Target: the tail terminator from Arenimonas.

Target sequence: MTEPTTWQLLGDVEACLQRITVANGFRTDAGLAVTREPSRVPESESAVIGLALGRLEPPDQPGLARTHRKASIVIVGKIAVDSTDDQARLHDLLDDITRAIDGQATRFGAGRALPTFVSASPIEPEPGVKWLGLTVIYSAHVLR

Starting minibinder sequence: MSRKEREMMKAANNPNMSHEDFMKVAEKELTPSQLRLFKRLDKLFRAFGLSRRALVKLVFFLS

Here is the predicted structure of the unmutated complex.
């Protein structure tokens, strides 16, 4: 009956990201269109965020290997722009994503650690598109 | 960049490659662990309209 901890971890991250609204003091409204289900992309004219499990690895501490795993969390985002030369909106999205997760330990449930930032990278847009894309990677230990 | 990453990137840059053929290249070049990751992220990237190039780079970064 209890969902797997890796799915619960993605749910905790999703809930963190759903706080990203201008009304809540963020720079964008990307939180209105967040999904951990790749078959269900929310409709949005401004920004959308998706997330998925990356890798599941042995924990950093070998003594925890029987009970813990280290999960990477892949976050992808798109934000609408008038021109792909307009990089400011990409940086707004990046800042919002990291601020929504960093320091939010109490939002991560039992058996799941606060994720740690690993990297962020712009996604090169295809010619002619009117959006900028971003990948952001976090890592967290979870009980298996 | 490893040979496997170069082969995957070549496939990613080929505008005439069907999804099925792209998956065949991935099955040929990737380890089983990499392939499972690739398939999961491929679903996300296609749902978001994100490029095959970005997908390949991310899979090898996470590998």

All structures and binding outcomes here were predicted from models of the binder with its target, and none was measured.

Per the model, the binder mutation L44->K probably impaired recognition of the target compared with the starting design, the initial reference. L44, in helix 3, had rested against target P38, G50 and V76, and the mutant could not be placed reliably. A charged lysine presumably suited this nonpolar patch poorly, and L44 was kept.

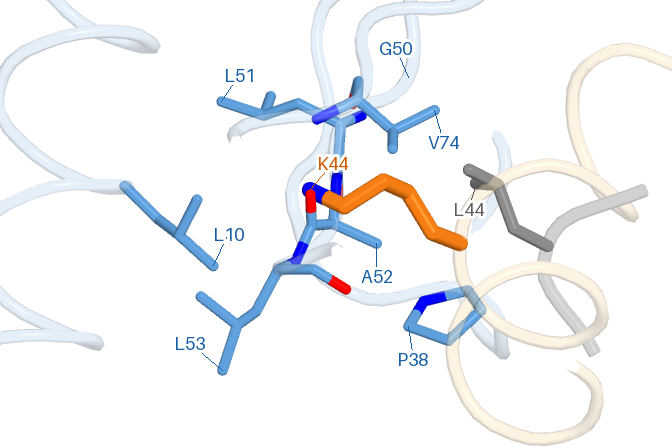
L44->K laid onto the reference pose near target P38, G50 and V74, with the old side chain in gray, the new one in orange and target residues in blue. Each close-up shows one of several predicted models, with close polar atoms joined by dashes; a bond that most other predictions lack is treated as absent in the text.

With F61->Y in place, predicted binding stayed about level. In helix 4, F61 had lain against target V118 and S119. The tyrosine instead hydrogen-bonded to target S119, and binder S51 gained contact with target E126. The new polar interaction may have roughly offset the lost packing. The reference did not change.

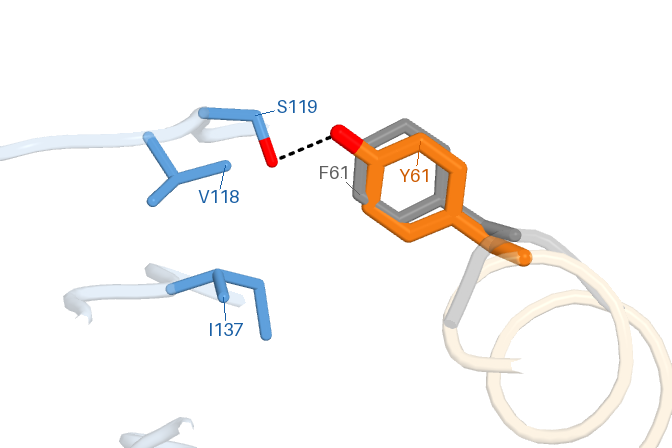
F61->Y beside target V118, S119 and I137.

The L58->V change seemed to help predicted binding greatly. L58, in helix 4, had touched target V74, T135 and I137, and the shorter valine kept V74 and T135. Binder F61 and L62 now reached target I137, while binder F45 reached target T135. A smaller hydrophobic side chain probably let its neighbors settle closer to the target's strands. This mutant became the reference.

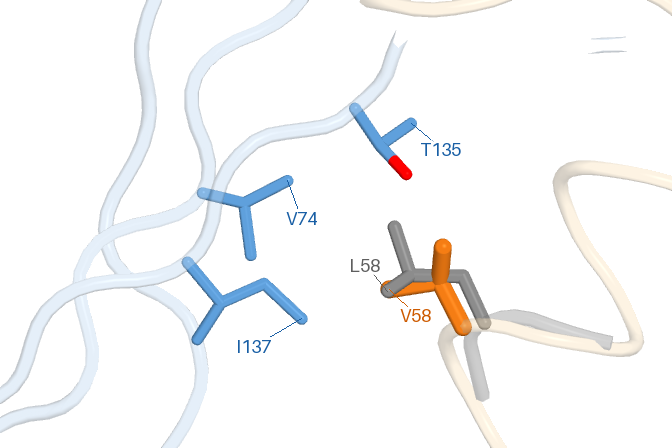
L58->V beside target V74, T135 and I137.

Per the model, S51->R probably impaired recognition severely. The loop serine had only grazed target I123 and E126, and with arginine there the model found no dependable binding position. Such slight original contacts did not explain so large a loss. The mutant was set aside.

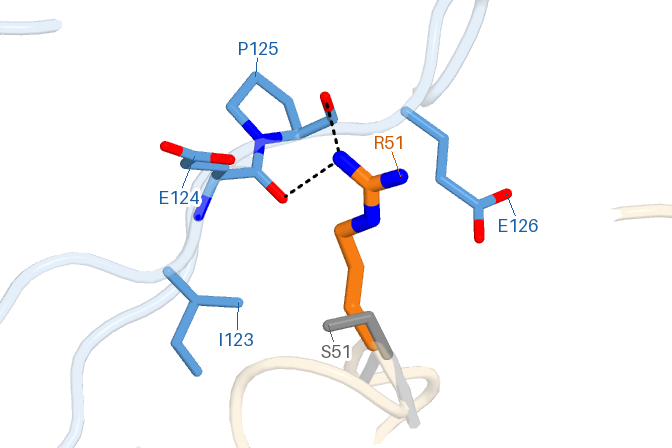
S51->R near target I123, E124, P125 and E126.

With L41->K, K43->Y and L62->R in place, predicted binding fell sharply. In the reference, binder L41 sat against target V74, and binder K43 brushed target P38. Binder L62 touched target R55 and I137 and made a backbone hydrogen bond to that arginine. The mutant had no well-defined complex. Putting positive charges in place of two interface leucines, one next to target R55, was a plausible cause, but the mutations were not separated and none was kept.

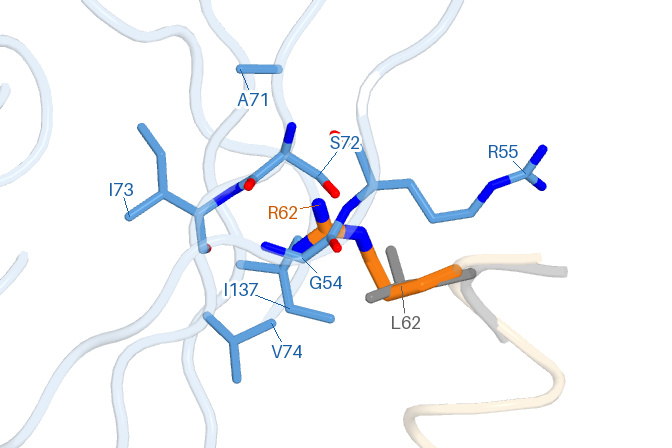
L62->R laid onto the reference pose near target R55, V74 and I137.

The combination of R40->G, F45->I and F48->L seemed to hurt predicted binding badly. All three lay in helix 3, where R40 had hydrogen-bonded to the backbone of target L53 and G54, and F45 had touched target V76 and T135. Binder F48 had nestled among target T35, V41, V48, I49, G50, V76 and K78. The mutant's placement was uncertain. Glycine removed a hydrogen-bonding side chain and may have loosened the helix, while the aliphatic replacements may have underfilled the space left by the rings. The reference stood.

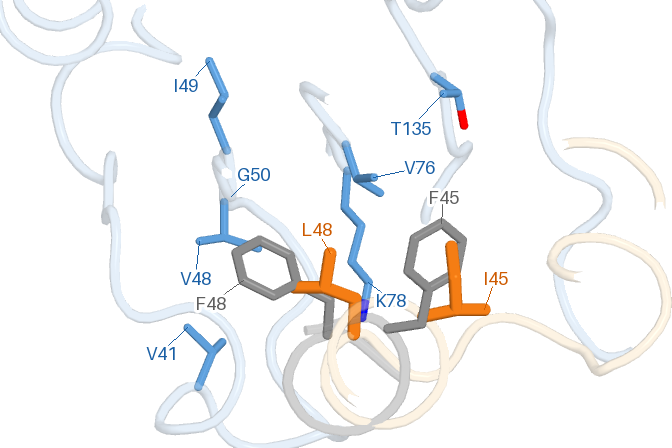
F48->L and F45->I near target V41, V48, V76, K78 and T135.

Per the model, L41->S, L50->I and R53->H together probably weakened recognition by a wide margin. Binder L41 had covered target V74, and L50, in the binder's loop, had met target V76, K78, I123 and W131. R53, in helix 4, had formed a salt bridge with target E126. No reliable complex emerged. Less hydrophobic cover, altered branching in the loop or loss of the charge pair could each have contributed, and all three mutations were dropped.

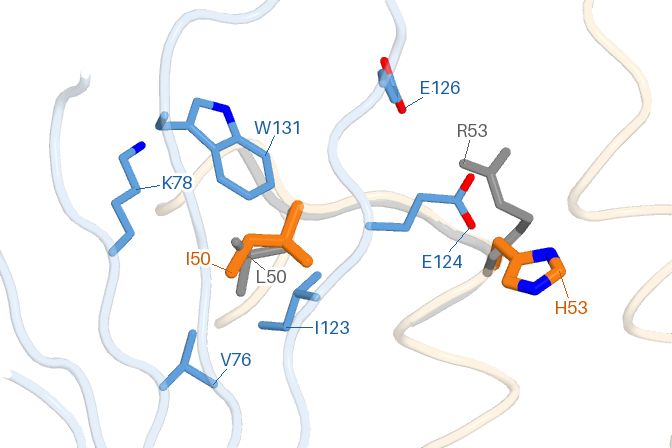
L50->I and R53->H near target V76, I123, E126 and W131.

With E20->K, S51->R and F61->K in place, predicted binding rose. Position 20, in helix 2, made no lasting target contact before or after. Binder R51 now leaned on target I123, which serine had hardly reached. Binder K61 kept the contact with target I137, presumably through its aliphatic stem, but gave up target V118 and S119. Elsewhere, binder F45 lost target T135 and binder L50 lost target W131.

Since S51->R alone had fared much worse, its effect evidently depended on the accompanying mutations, and no single one could be credited. This mutant became the reference, carrying all three along with V58.

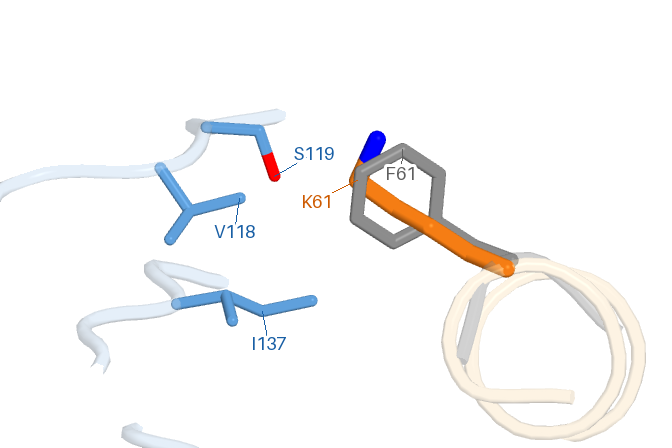
F61->K beside target V118, S119 and I137.

The R51->Y, V58->R and L62->Y changes together seemed to do great harm to predicted binding. Binder R51 had touched target I123, V58 had fitted against target V74 and T135, and L62 had met target R55 and I137. The model could not settle on a position for the mutant. A long, charged arginine looked ill suited to a site where valine had outdone leucine, though either tyrosine might also have crowded the interface. None was carried forward.

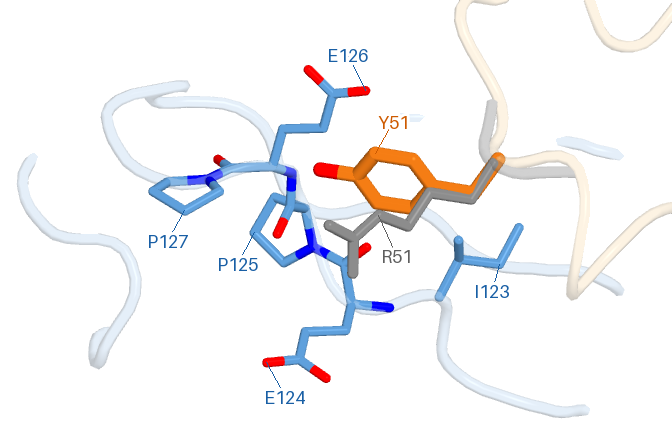
R51->Y laid onto the reference pose near target I123, E124, P125 and E126.

Per the model, F48->W probably cost much of the recognition of the target. Binder F48 had occupied a pocket formed by target T35, V41, V48, I49, G50 and V76, with a backbone hydrogen bond to target K78. The tryptophan mutant did not dock convincingly, which suggested that the larger ring system did not match the pocket's shape. F48 stayed.

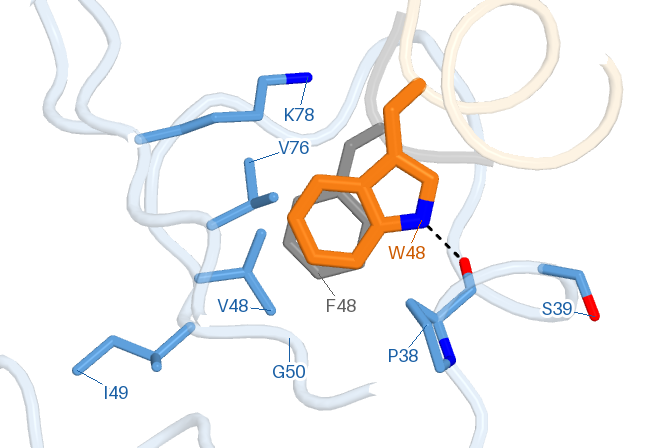
F48->W among target V48, I49, G50, V76 and K78.

With K43->R, A47->I and L62->M in place, computed binding dropped steeply. In helix 3, K43 had rested on target P38, and A47 had skimmed target P38 and V41. In helix 4, L62 had lain against target R55 and I137. The mutant gave no trustworthy arrangement. Isoleucine may have been too bulky for the alanine's place, although the two more conservative swaps could not be cleared. The reference was retained.

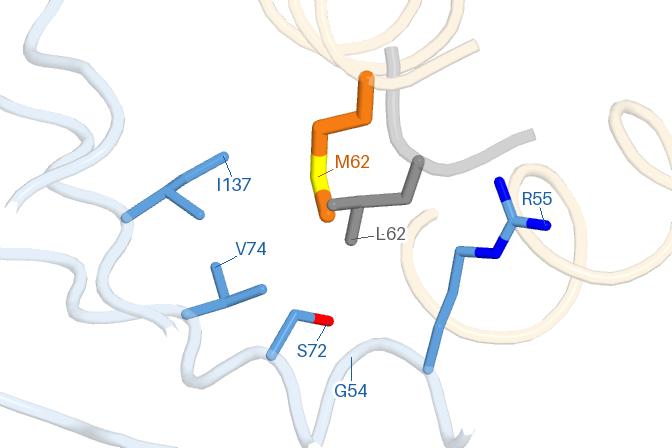
L62->M near target R55, S72, V74 and I137.

The E5->M change seemed to do next to nothing for predicted binding. This helix 1 position had no persistent contact with the target as either residue. A salt bridge appeared between binder R53 and target E124 without an evident benefit, and the mutation was not adopted.

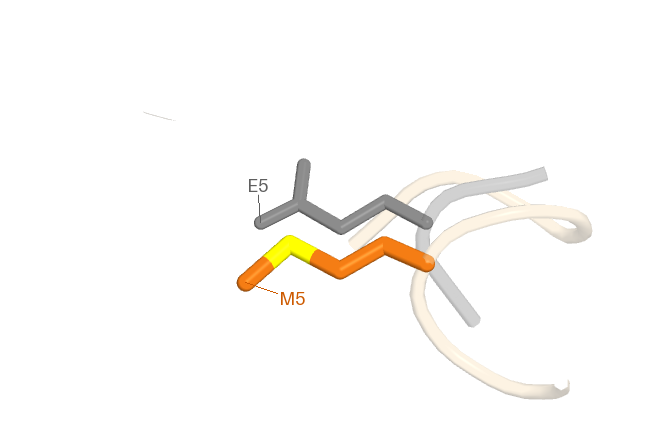
E5->M, with no target residue close enough to be drawn.

Per the model, L37->N, V58->H and L62->D probably impaired recognition heavily. L37, in helix 3, had lain along target G54 and R55. Binder V58 had covered target V74 and T135, and binder L62 had touched target R55 and I137. With all three made polar, the binder had no clear position on the target. Lost hydrophobic packing was a likely reason, and any attraction between the aspartate and target R55 apparently fell short of compensating. The mutant was discarded.

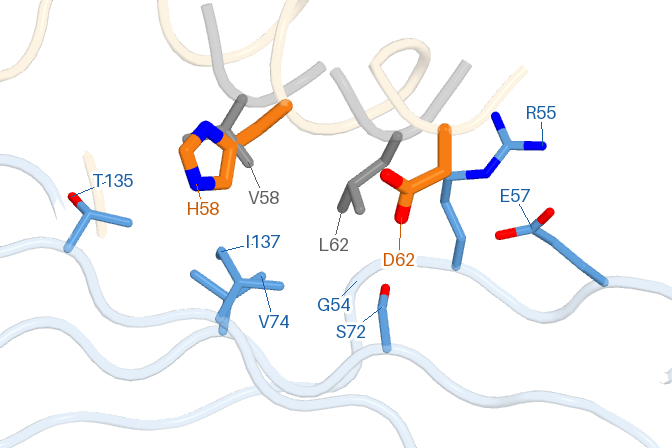
L62->D and V58->H near target R55, V74, T135 and I137.

With K57->E in place, expected binding held roughly steady. Although it adjoined V58 in helix 4, position 57 made no sustained target contact with either side chain, which probably explained why reversing its charge mattered so little. The reference kept K57.

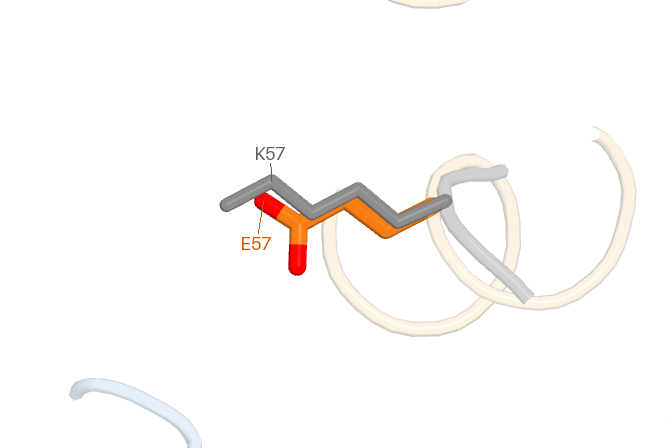
K57->E, with no target residue near enough to be shown.

The F48->Y change seemed to hurt modeled binding severely. Tyrosine added only a hydroxyl to the ring that had sat among target V41, V48, I49, V76 and their neighbors, yet the complex could no longer be predicted with confidence. The largely nonpolar pocket may have offered that hydroxyl neither room nor a hydrogen-bonding partner. F48 was again retained.

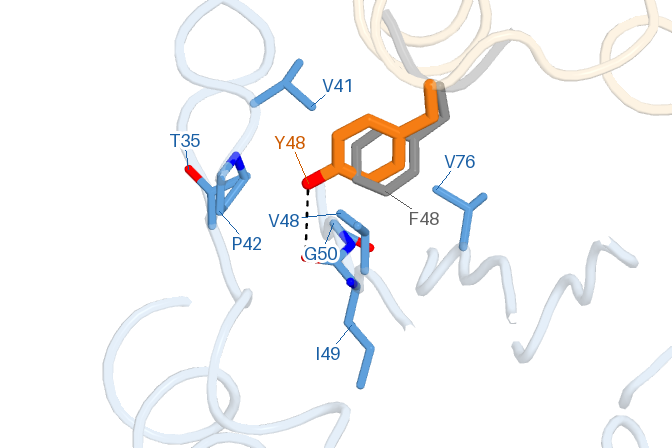
F48->Y among target T35, V41, V48, I49, G50 and V76.

Per the model, K61->W probably made recognition much poorer. Binder K61 had lain against target I137, and the mutant lacked a reliable binding position. Phenylalanine and tyrosine had both been accommodated here in earlier designs, so aromatic character alone was an unlikely cause. The greater bulk of tryptophan may have been too much in this background. K61 stayed.

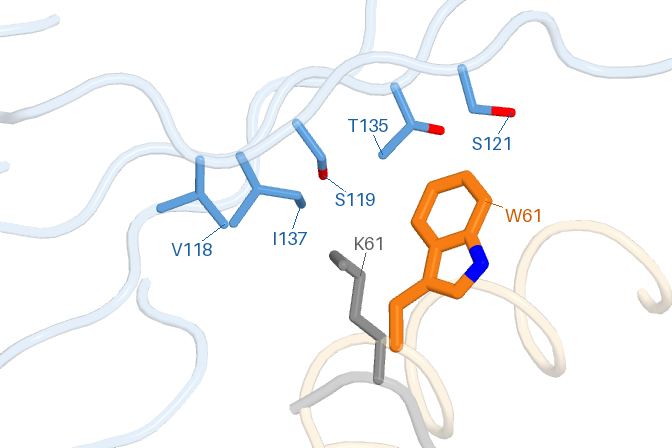
K61->W near target V118, S119, T135 and I137.

With A54->I in place, predicted binding fell far below that of the reference. A54, in helix 4, had sat directly against target I123, and the mutant could not be positioned with any certainty. A branched side chain in place of a methyl group probably held the helix away from the target's strand. The mutation was not kept.

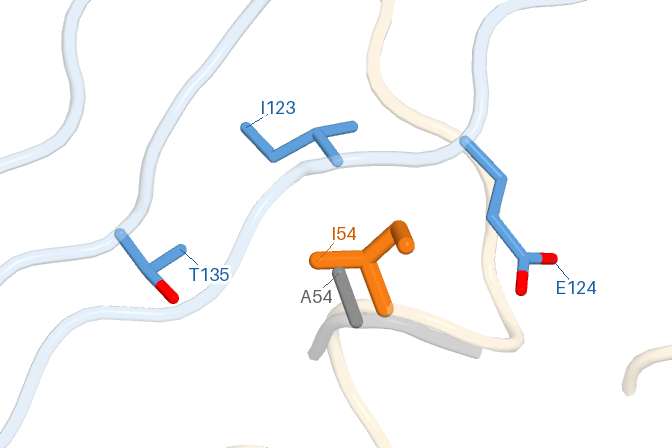
A54->I beside target I123, E124 and T135.

The best design overall carried E20->K, S51->R, L58->V and F61->K. It was predicted to bind far better than the starting design, and its interface was modeled with confidence.

Final sequence: MSRKEREMMKAANNPNMSHKDFMKVAEKELTPSQLRLFKRLDKLFRAFGLRRRALVKVVFKLS

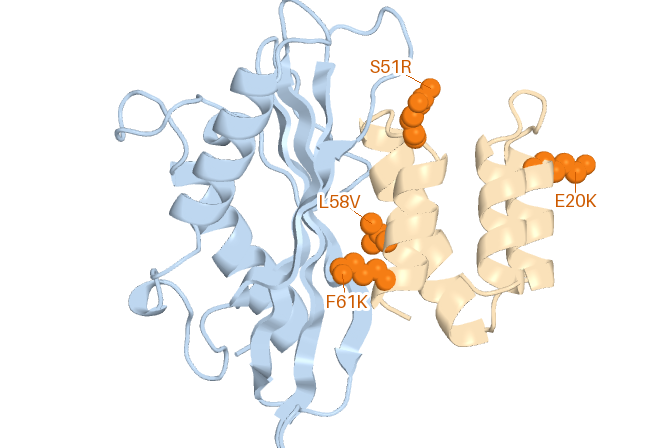
The whole final complex, with the target in pale blue, the binder in pale orange and the side chains that differ from the start as orange spheres.

The predictions favored a closely fitted, mostly hydrophobic face, formed by binder helices 3 and 4 and the loop between them, lying across the target's strands. In helix 3, they favored phenylalanine at position 48 for the pocket around target V41, V48 and V76, and leucine at 44 against target G50, L51 and V76. Binder L37, L41, F45, L50 and L62 extended the nonpolar face, K43 rested on target P38, and R40 hydrogen-bonded to the backbone of target L53 and G54. These supporting positions were changed only in groups, so their individual needs were less certain.

In helix 4, the predictions favored small side chains, with alanine at 54 against target I123 and valine at 58 against target V74 and T135. Long, positively charged residues at binder positions 51 and 61 could lie against target I123 and I137, but were favored only as a set with K20. Mutations at binder positions 5 and 57, away from the interface, made little difference. The predictions argued against tryptophan or tyrosine at binder position 48, lysine at 44, isoleucine at 54, tryptophan at 61, arginine at 51 on its own, and combinations that put polar or charged residues at 37, 41, 58 or 62.